A minibinder meets an MxaD family protein

An arginine, long and positively charged, stands near the end of a helix in our target, an MxaD family protein from Oceanospirillaceae. Beside it lie two glutamines, a stretch of small residues and some proline-bearing loops. Every structure and binding effect we discuss is computed, and nothing has been measured.

The target sequence is MLHMKKALSALAISGAILTTSCANMGISSDPIAVTESTTINASAADVWVEVGGFNSLARWHPAVKISRQLHDQRYLTLANDAEIVEQETARNEDAMSYSYRILSGPLPVEDYHATISVMPVGSDKAKVTWRSTFEAAGVSDSEAEDAIRGVYKAGLQQLNRMFVQ

Our starting binder, with 77 residues in three helices, is MAKLLDDGEKKLLGETIGKYAKYFNSEEDPEFFDNLFKLLLFLFTRQAKSPEDRKAKAAEAKAVFKKKADEILAAQQ

Computed backbone of the complex, before any changes:
């Protein structure tokens, strides 16, 4: 079976499009939490070199074309030319983690706080975890959750592929 | 009439997919293009002003993806 045929078959994505109903104007008061992870066949130190820089997203996230950093803020240009501005809020190099929040952008969230971290799995593997909490903005909780989970899955999967020989 | 993706948007979408052309023959991670396309579909349709516009843009994004995939396959033969 051709690999491309497999990839094309895997594109059977539902035509379900996020819709906003004017009748549902309320925003959930309960925060949404998303966590995604991947295990990479490389040491935690090697993975941290690639993922740990606040300005690293354009190198490894497939939806980010450009990242420019000024002080504690990064300005991301996305694949569709939209811009996200984010601020780093915490960093612990010994624990191989950093946290950030969104200041502005097109994602349907507010009060978004996230952490990317790397944990050793023995001497030759590492688990990268990307997690956040947020409120939905202008969409249902499930739509906001799906958008953020999609960002994490696509990014972590490409990051993992960078370490495949 | 439903609003479609413009030529610039179609070009950006095709270029993004094309960056990962070398992975189309990989069996190591068959879900990669599912996840990438779901994210790109969301991004390129996020600004649609109506459900009808969003549906039309989504259909066009799927066509752009299929065309780009076919071009990559043809170039690898």
């Amino acid at each position: 079976m051709l690999h491309m045929k497999k990839a094309l078959s895997a594109l059977a994505i539902s035509g379900a499009i996020l819709t906003t109903s004017c009748a549902n104007m309320g925003i959930s008061s309960d925060p949404i939490a998303v966590t995604e992870s991947t295990t990479i066949n490389a040491s935690a130190a090697d993975v941290w070199v690639e993922v740990g820089g606040f300005n690293s997203l354009a190198r490894w996230h497939p939806a980010v074309k450009i990242s420019r950093q000024l002080h504690d803020q990064r300005y991301l240009t996305l694949a569709n030319d939209a811009e996200i501005v984010e601020q780093e809020t915490a960093r612990n190099e010994d624990a191989m983690s950093y946290s950030y929040r969104i200041l502005s952008g097109p994602l349907p969230v507010e009060d978004y706080h996230a952490t990317i971290s790397v944990m050793p799995v023995g001497s030759d593997k590492a688990k990268v975890t990307w997690r956040s909490t947020f409120e939905a903005a202008g969409v249902s909780d499930s739509e906001a959750e799906d958008a953020i989970r999609g960002v994490y899955k696509a990014g972590l999967q490409q990051l993992n592929r960078m370490f495949v020989q | 009439m439903a609003k479609l993706l413009d030529d610039g948007e179609k070009k950006l979408l095709g270029e993004t997919i094309g960056k990962y052309a070398k992975y189309f023959n990989s069996e190591e991670d068959p879900e990669f293009f599912d996840n990438l396309f779901k994210l790109l579909l969301f991004l390129f349709t996020r600004q649609a002003k109506s459900p009808e516009d969003r549906k039309a843009k989504a259909a066009e994004a799927k066509a752009v993806f299929k065309k780009k995939a076919d071009e990559i396959l043809a170039a690898q033969q």

Each mutant is compared with the parent sequence, meaning the best design so far.

We begin with N25->Y, S26->H and L73->M in the binder. N25 grazes the target's H3, S26 hydrogen-bonds to that arginine, R161, and L73 has no lasting contact. The predicted effect on binding is strongly unfavorable. M73 reaches the target's M4, but neither new loop residue holds a contact. The lost hydrogen bond may contribute.

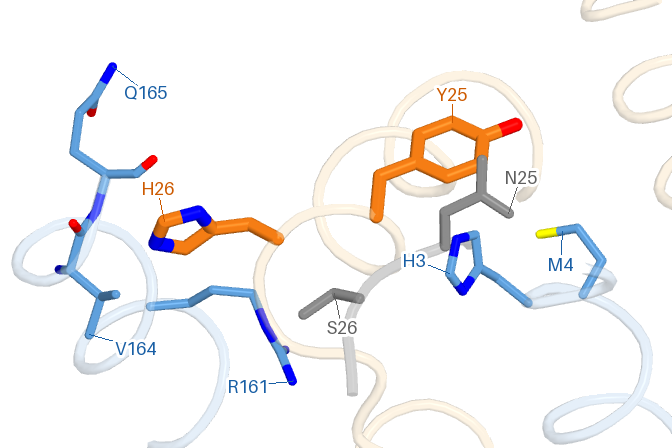
S26->H and N25->Y near the target's H3, M4 and R161, with old side chains gray, new ones orange and target residues blue. Dashes in these pictures mark polar contacts in a single prediction; some don't hold up in repeat predictions, and the text doesn't count them.

Next come L39->D, R46->K and Q76->H. L39 rests against the target's A63 and V151, R46 hydrogen-bonds to the backbone of its P106 and leans on P108, and Q76 is free. Against the parent sequence, the computed outcome is a large loss. The binder cannot be placed reliably. Putting aspartate's charge on a nonpolar patch is a plausible cause.

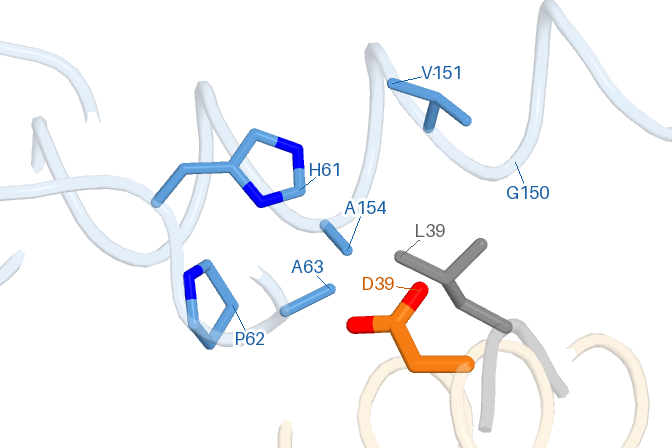
L39->D, laid onto the earlier pose, near the target's A63 and V151.

Now take F24->W, S26->W and F42->I. F24 touches the target's M4, S26 bonds to its R161, and F42 covers its P108 and A147. Modelled in complex, this mutant looks a much weaker binder. Its position is uncertain. Tryptophans may crowd the loop, or isoleucine may cover less than a flat ring does.

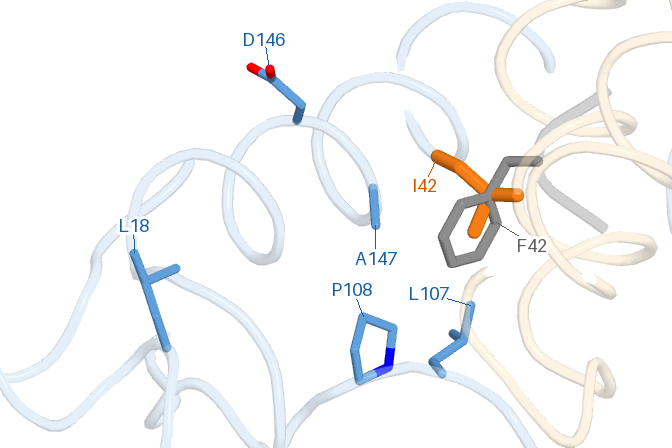
F42->I beside the target's P108 and A147.

Consider N35->D with T45->V. N35 hydrogen-bonds to the target's Q157, while T45 has no steady partner. If tested, this mutant is expected to come out far behind the parent sequence. No dependable arrangement emerges, and we cannot tell which swap is responsible.

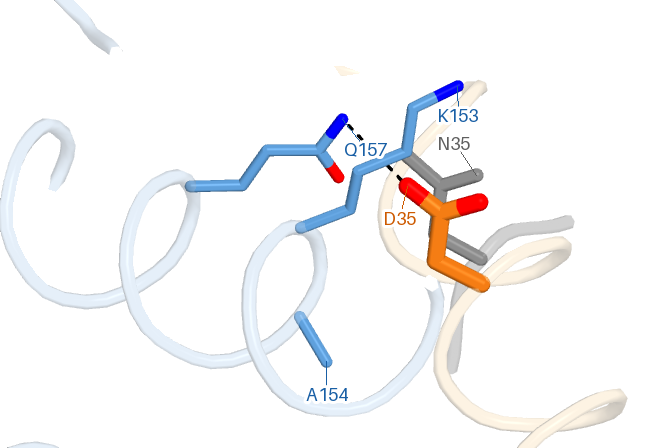
N35->D near the target's K153 and Q157.

We turn to L43->P and L73->M. L43 makes a backbone hydrogen bond with the target's N80, and L73 touches nothing consistently. With these swaps, the target should find the binder a far looser partner. The binder shifts, P43 meets the target's P106, and the hydrogen bonds to N80 and Q157 disappear. Proline probably distorts the second helix.

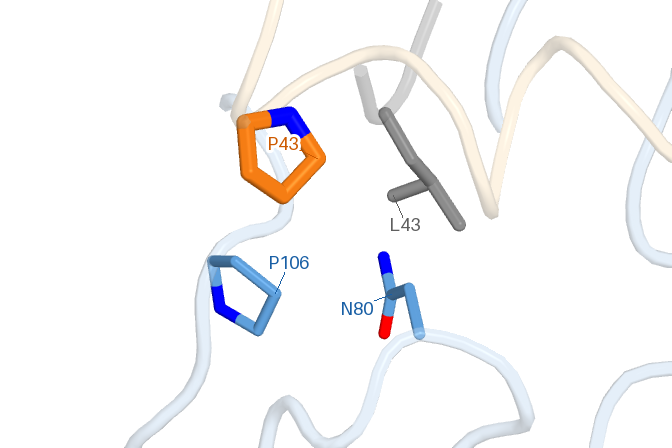
L43->P near the target's N80 and P106, with the old binder laid onto the new pose.

Another mutant combines K38->E, R54->P and F65->A. K38 lies against the target's I13 and F65 against its L11, while R54 makes no contact. Our model suggests that these swaps greatly hinder recognition. It gives no trustworthy placement. A helical proline and the removal of a large ring could both unsettle the binder's fold.

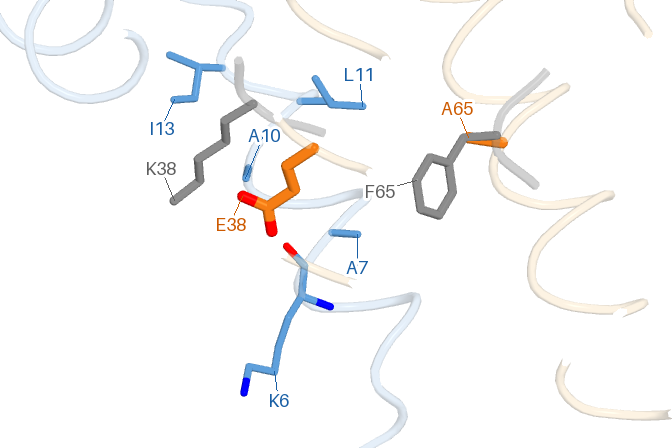
K38->E and F65->A near the target's L11 and I13.

Then we have L43->R, P51->E and L73->S. Of the old residues, only L43 engages the target, at N80. The predicted effect is heavily unfavorable for binding. The docking is unresolved. Although the bond to N80 involves backbone, leucine's nonpolar, helix-friendly side chain may help position it.

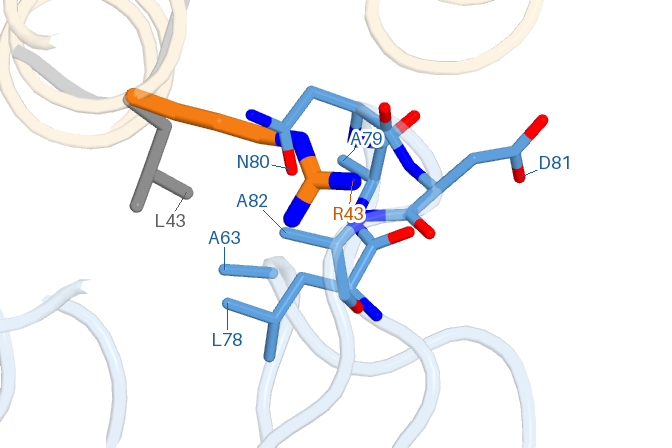
L43->R, laid onto the earlier pose, near the target's A79 and N80.

F32->Y comes paired with L43->E. F32 lies across the target's Q157, Q158 and R161, and L43 bonds to its N80. The computed result, relative to the parent sequence, is a steep loss. Again the placement is unreliable. Proline and both charges at binder position 43 have now fared badly, suggesting a preference for leucine, though each came with other swaps.

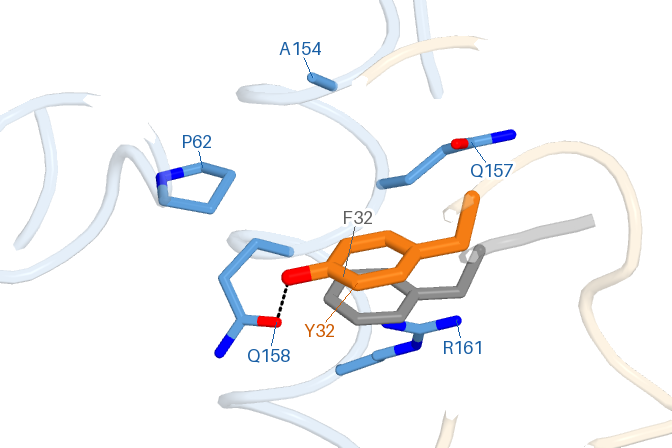
F32->Y beside the target's Q157, Q158 and R161.

Next are L12->T, Y20->N and F24->N. L12 touches the target's N80 and D81, Y20 its P62 and Q158, and F24 its M4. In the modelled complex, this mutant appears a stronger binder, and it becomes the parent sequence. T12 has no steady contact, and both asparagines merely brush the target's R161. The binder shifts, and its Q76 gains a hydrogen bond to that arginine. Perhaps shedding bulky side chains lets it settle differently.

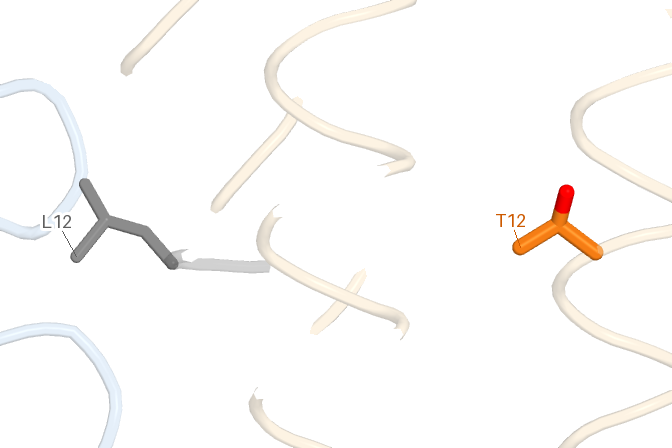
L12->T, with the old binder laid onto the new pose and no target residue close enough to draw.

Now we apply T12->L and N35->D. T12 is off the interface, and N35 hydrogen-bonds to the target's Q157. In a test, this mutant is predicted to come out ahead, so both swaps carry forward. The restored L12 stays clear of the target. D35 keeps the bond and nestles against Q157, while the binder's L4 gains the target's A147. Aspartate may suit the nearby positive charge of target K153. Its earlier poor showing could therefore reflect T45->V or the different parent sequence.

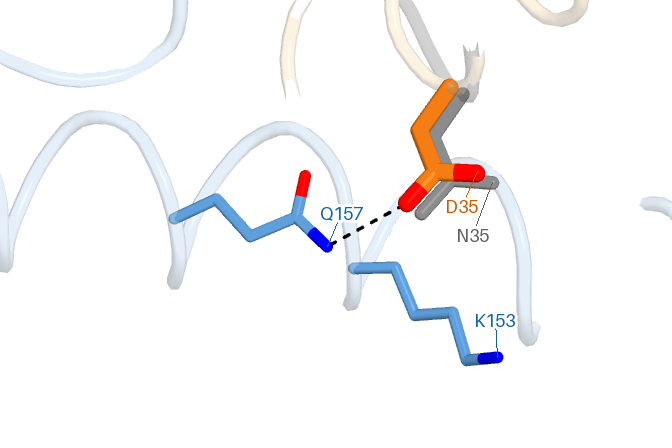
N35->D with the target's K153 and Q157.

Take D29->N, E31->K and F42->Y. D29 rests on the target's Q157, E31 skims it, and F42 covers the target's P108 and A147. The target should find this mutant an essentially unchanged partner, and the parent sequence stays. Y42 keeps A147 and hydrogen-bonds to target E143, which also forms a salt bridge with the binder's R46. However, the binder's M1 and L4 lose contacts, so gains and losses may cancel.

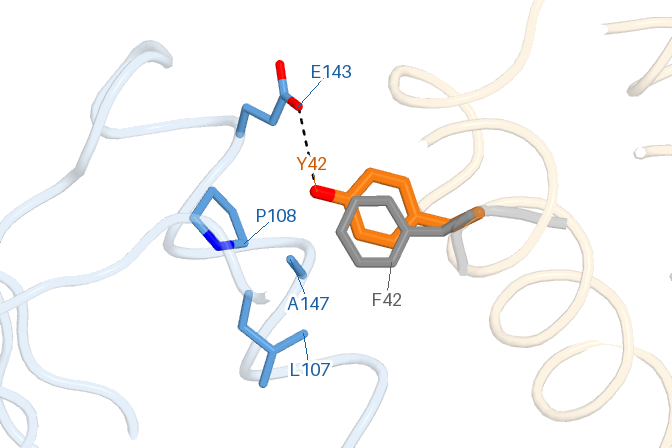
F42->Y near the target's P108, E143 and A147.

K11->R and P30->Y replace residues with no steady target contact. Our model suggests that the pair hinders recognition. Neither new side chain engages the target. The binder's K3 and L4 lose contacts around target E143, D146 and A147, which may outweigh gains at Q157 and G150.

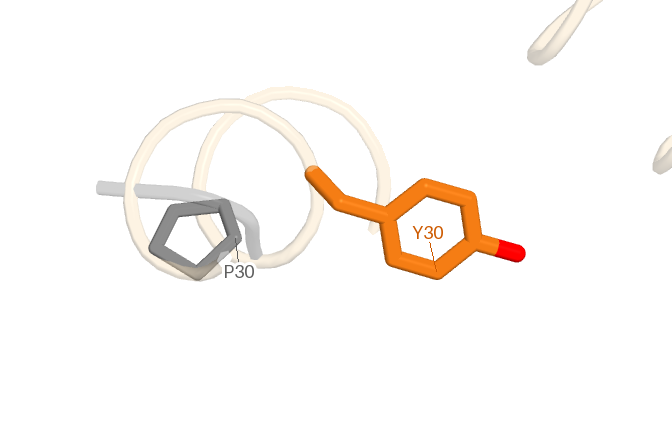
P30->Y, with no target residue close enough to draw.

K10->Y, I17->L and P30->Y likewise replace residues away from the interface. The predicted effect is favorable for binding, and this mutant becomes the parent sequence. The new residues also stay off the target, yet the binder's F32 gains a backbone hydrogen bond to Q157 and its L39 reaches G150. Both gains appeared in the previous mutant too, so they cannot alone explain the result. This time the binder's L4 keeps its contacts, which may matter.

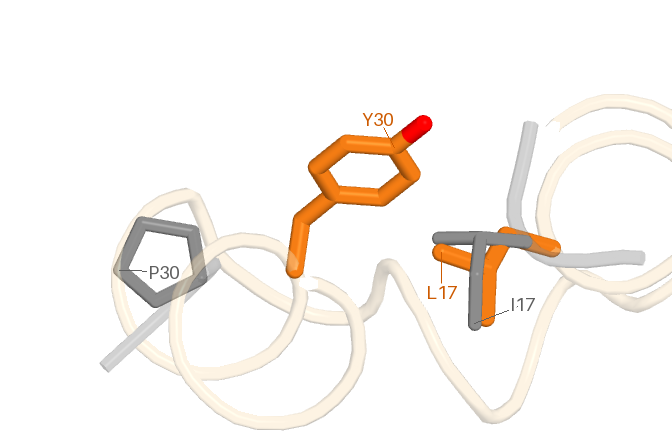
P30->Y and I17->L, with no target residue near enough to show.

We move to E28->R, F32->M and F33->Y. F32 spans the target's Q157, Q158 and R161, while E28 grazes Q157 and F33 grazes R161. Compared with the parent sequence, the computed outcome is a loss. R28 and Y33 remain peripheral. M32 keeps touching Q157 and R161 but loses Q158 and the backbone bond. A flexible methionine may fit this surface less well than phenylalanine.

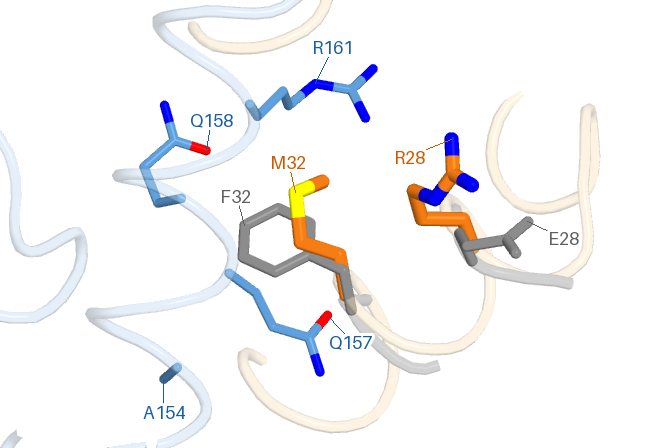
F32->M and E28->R near the target's Q157, Q158 and R161.

Consider E28->Q, E31->N and F42->R. Both glutamates skim the target's Q157, and F42 sits on its P108 and A147. Modelled with the target, this mutant seems a weaker binder. Q28 and N31 still only skim, while R42 makes just glancing contact around target A147. This nonpolar patch probably prefers an aromatic ring.

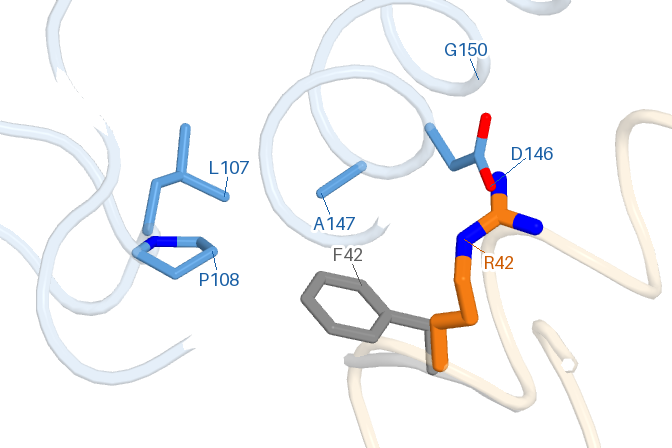
F42->R near the target's P108, D146 and A147.

The best design overall carries K10->Y, I17->L, Y20->N, F24->N, P30->Y and N35->D. It is predicted to bind far better than the start, with a confidently modelled interface.

Its sequence is MAKLLDDGEYKLLGETLGKNAKYNNSEEDYEFFDDLFKLLLFLFTRQAKSPEDRKAKAAEAKAVFKKKADEILAAQQ

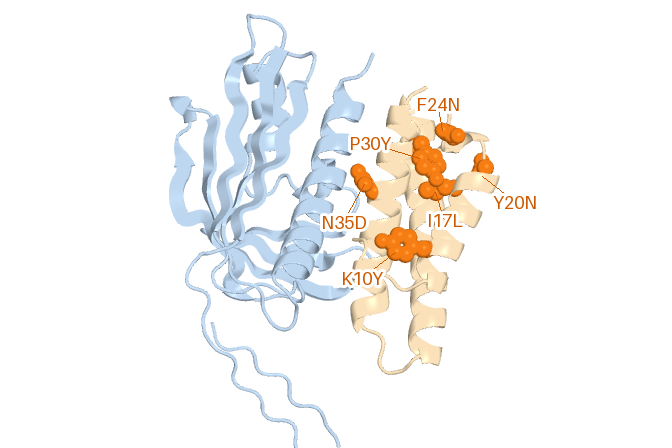
The final complex, with the target pale blue, the binder pale orange and changed side chains as orange spheres.

So what does this target want? The predictions favor a binder whose second helix presents a nonpolar face. That means phenylalanine at 32 across target Q157, Q158 and R161, leucine at 39 against A63, G150 and V151, and an aromatic ring at 42 by A147. The binder's L36 and F44 extend that face to target P62 and A79.

Polar contacts surround it. The binder's D35 bonds to Q157, its D29 and Q76 engage R161, its L43 makes a backbone bond with N80, and its R46 bonds to the backbone of P106. Small polar residues are favored at binder positions 20 and 24, and the N-terminal residues add contacts around target A147.

The predictions discourage charges at binder positions 39, 42 and 43, proline at 43, and replacing F32. Because every mutant combines swaps, these preferences remain inferences.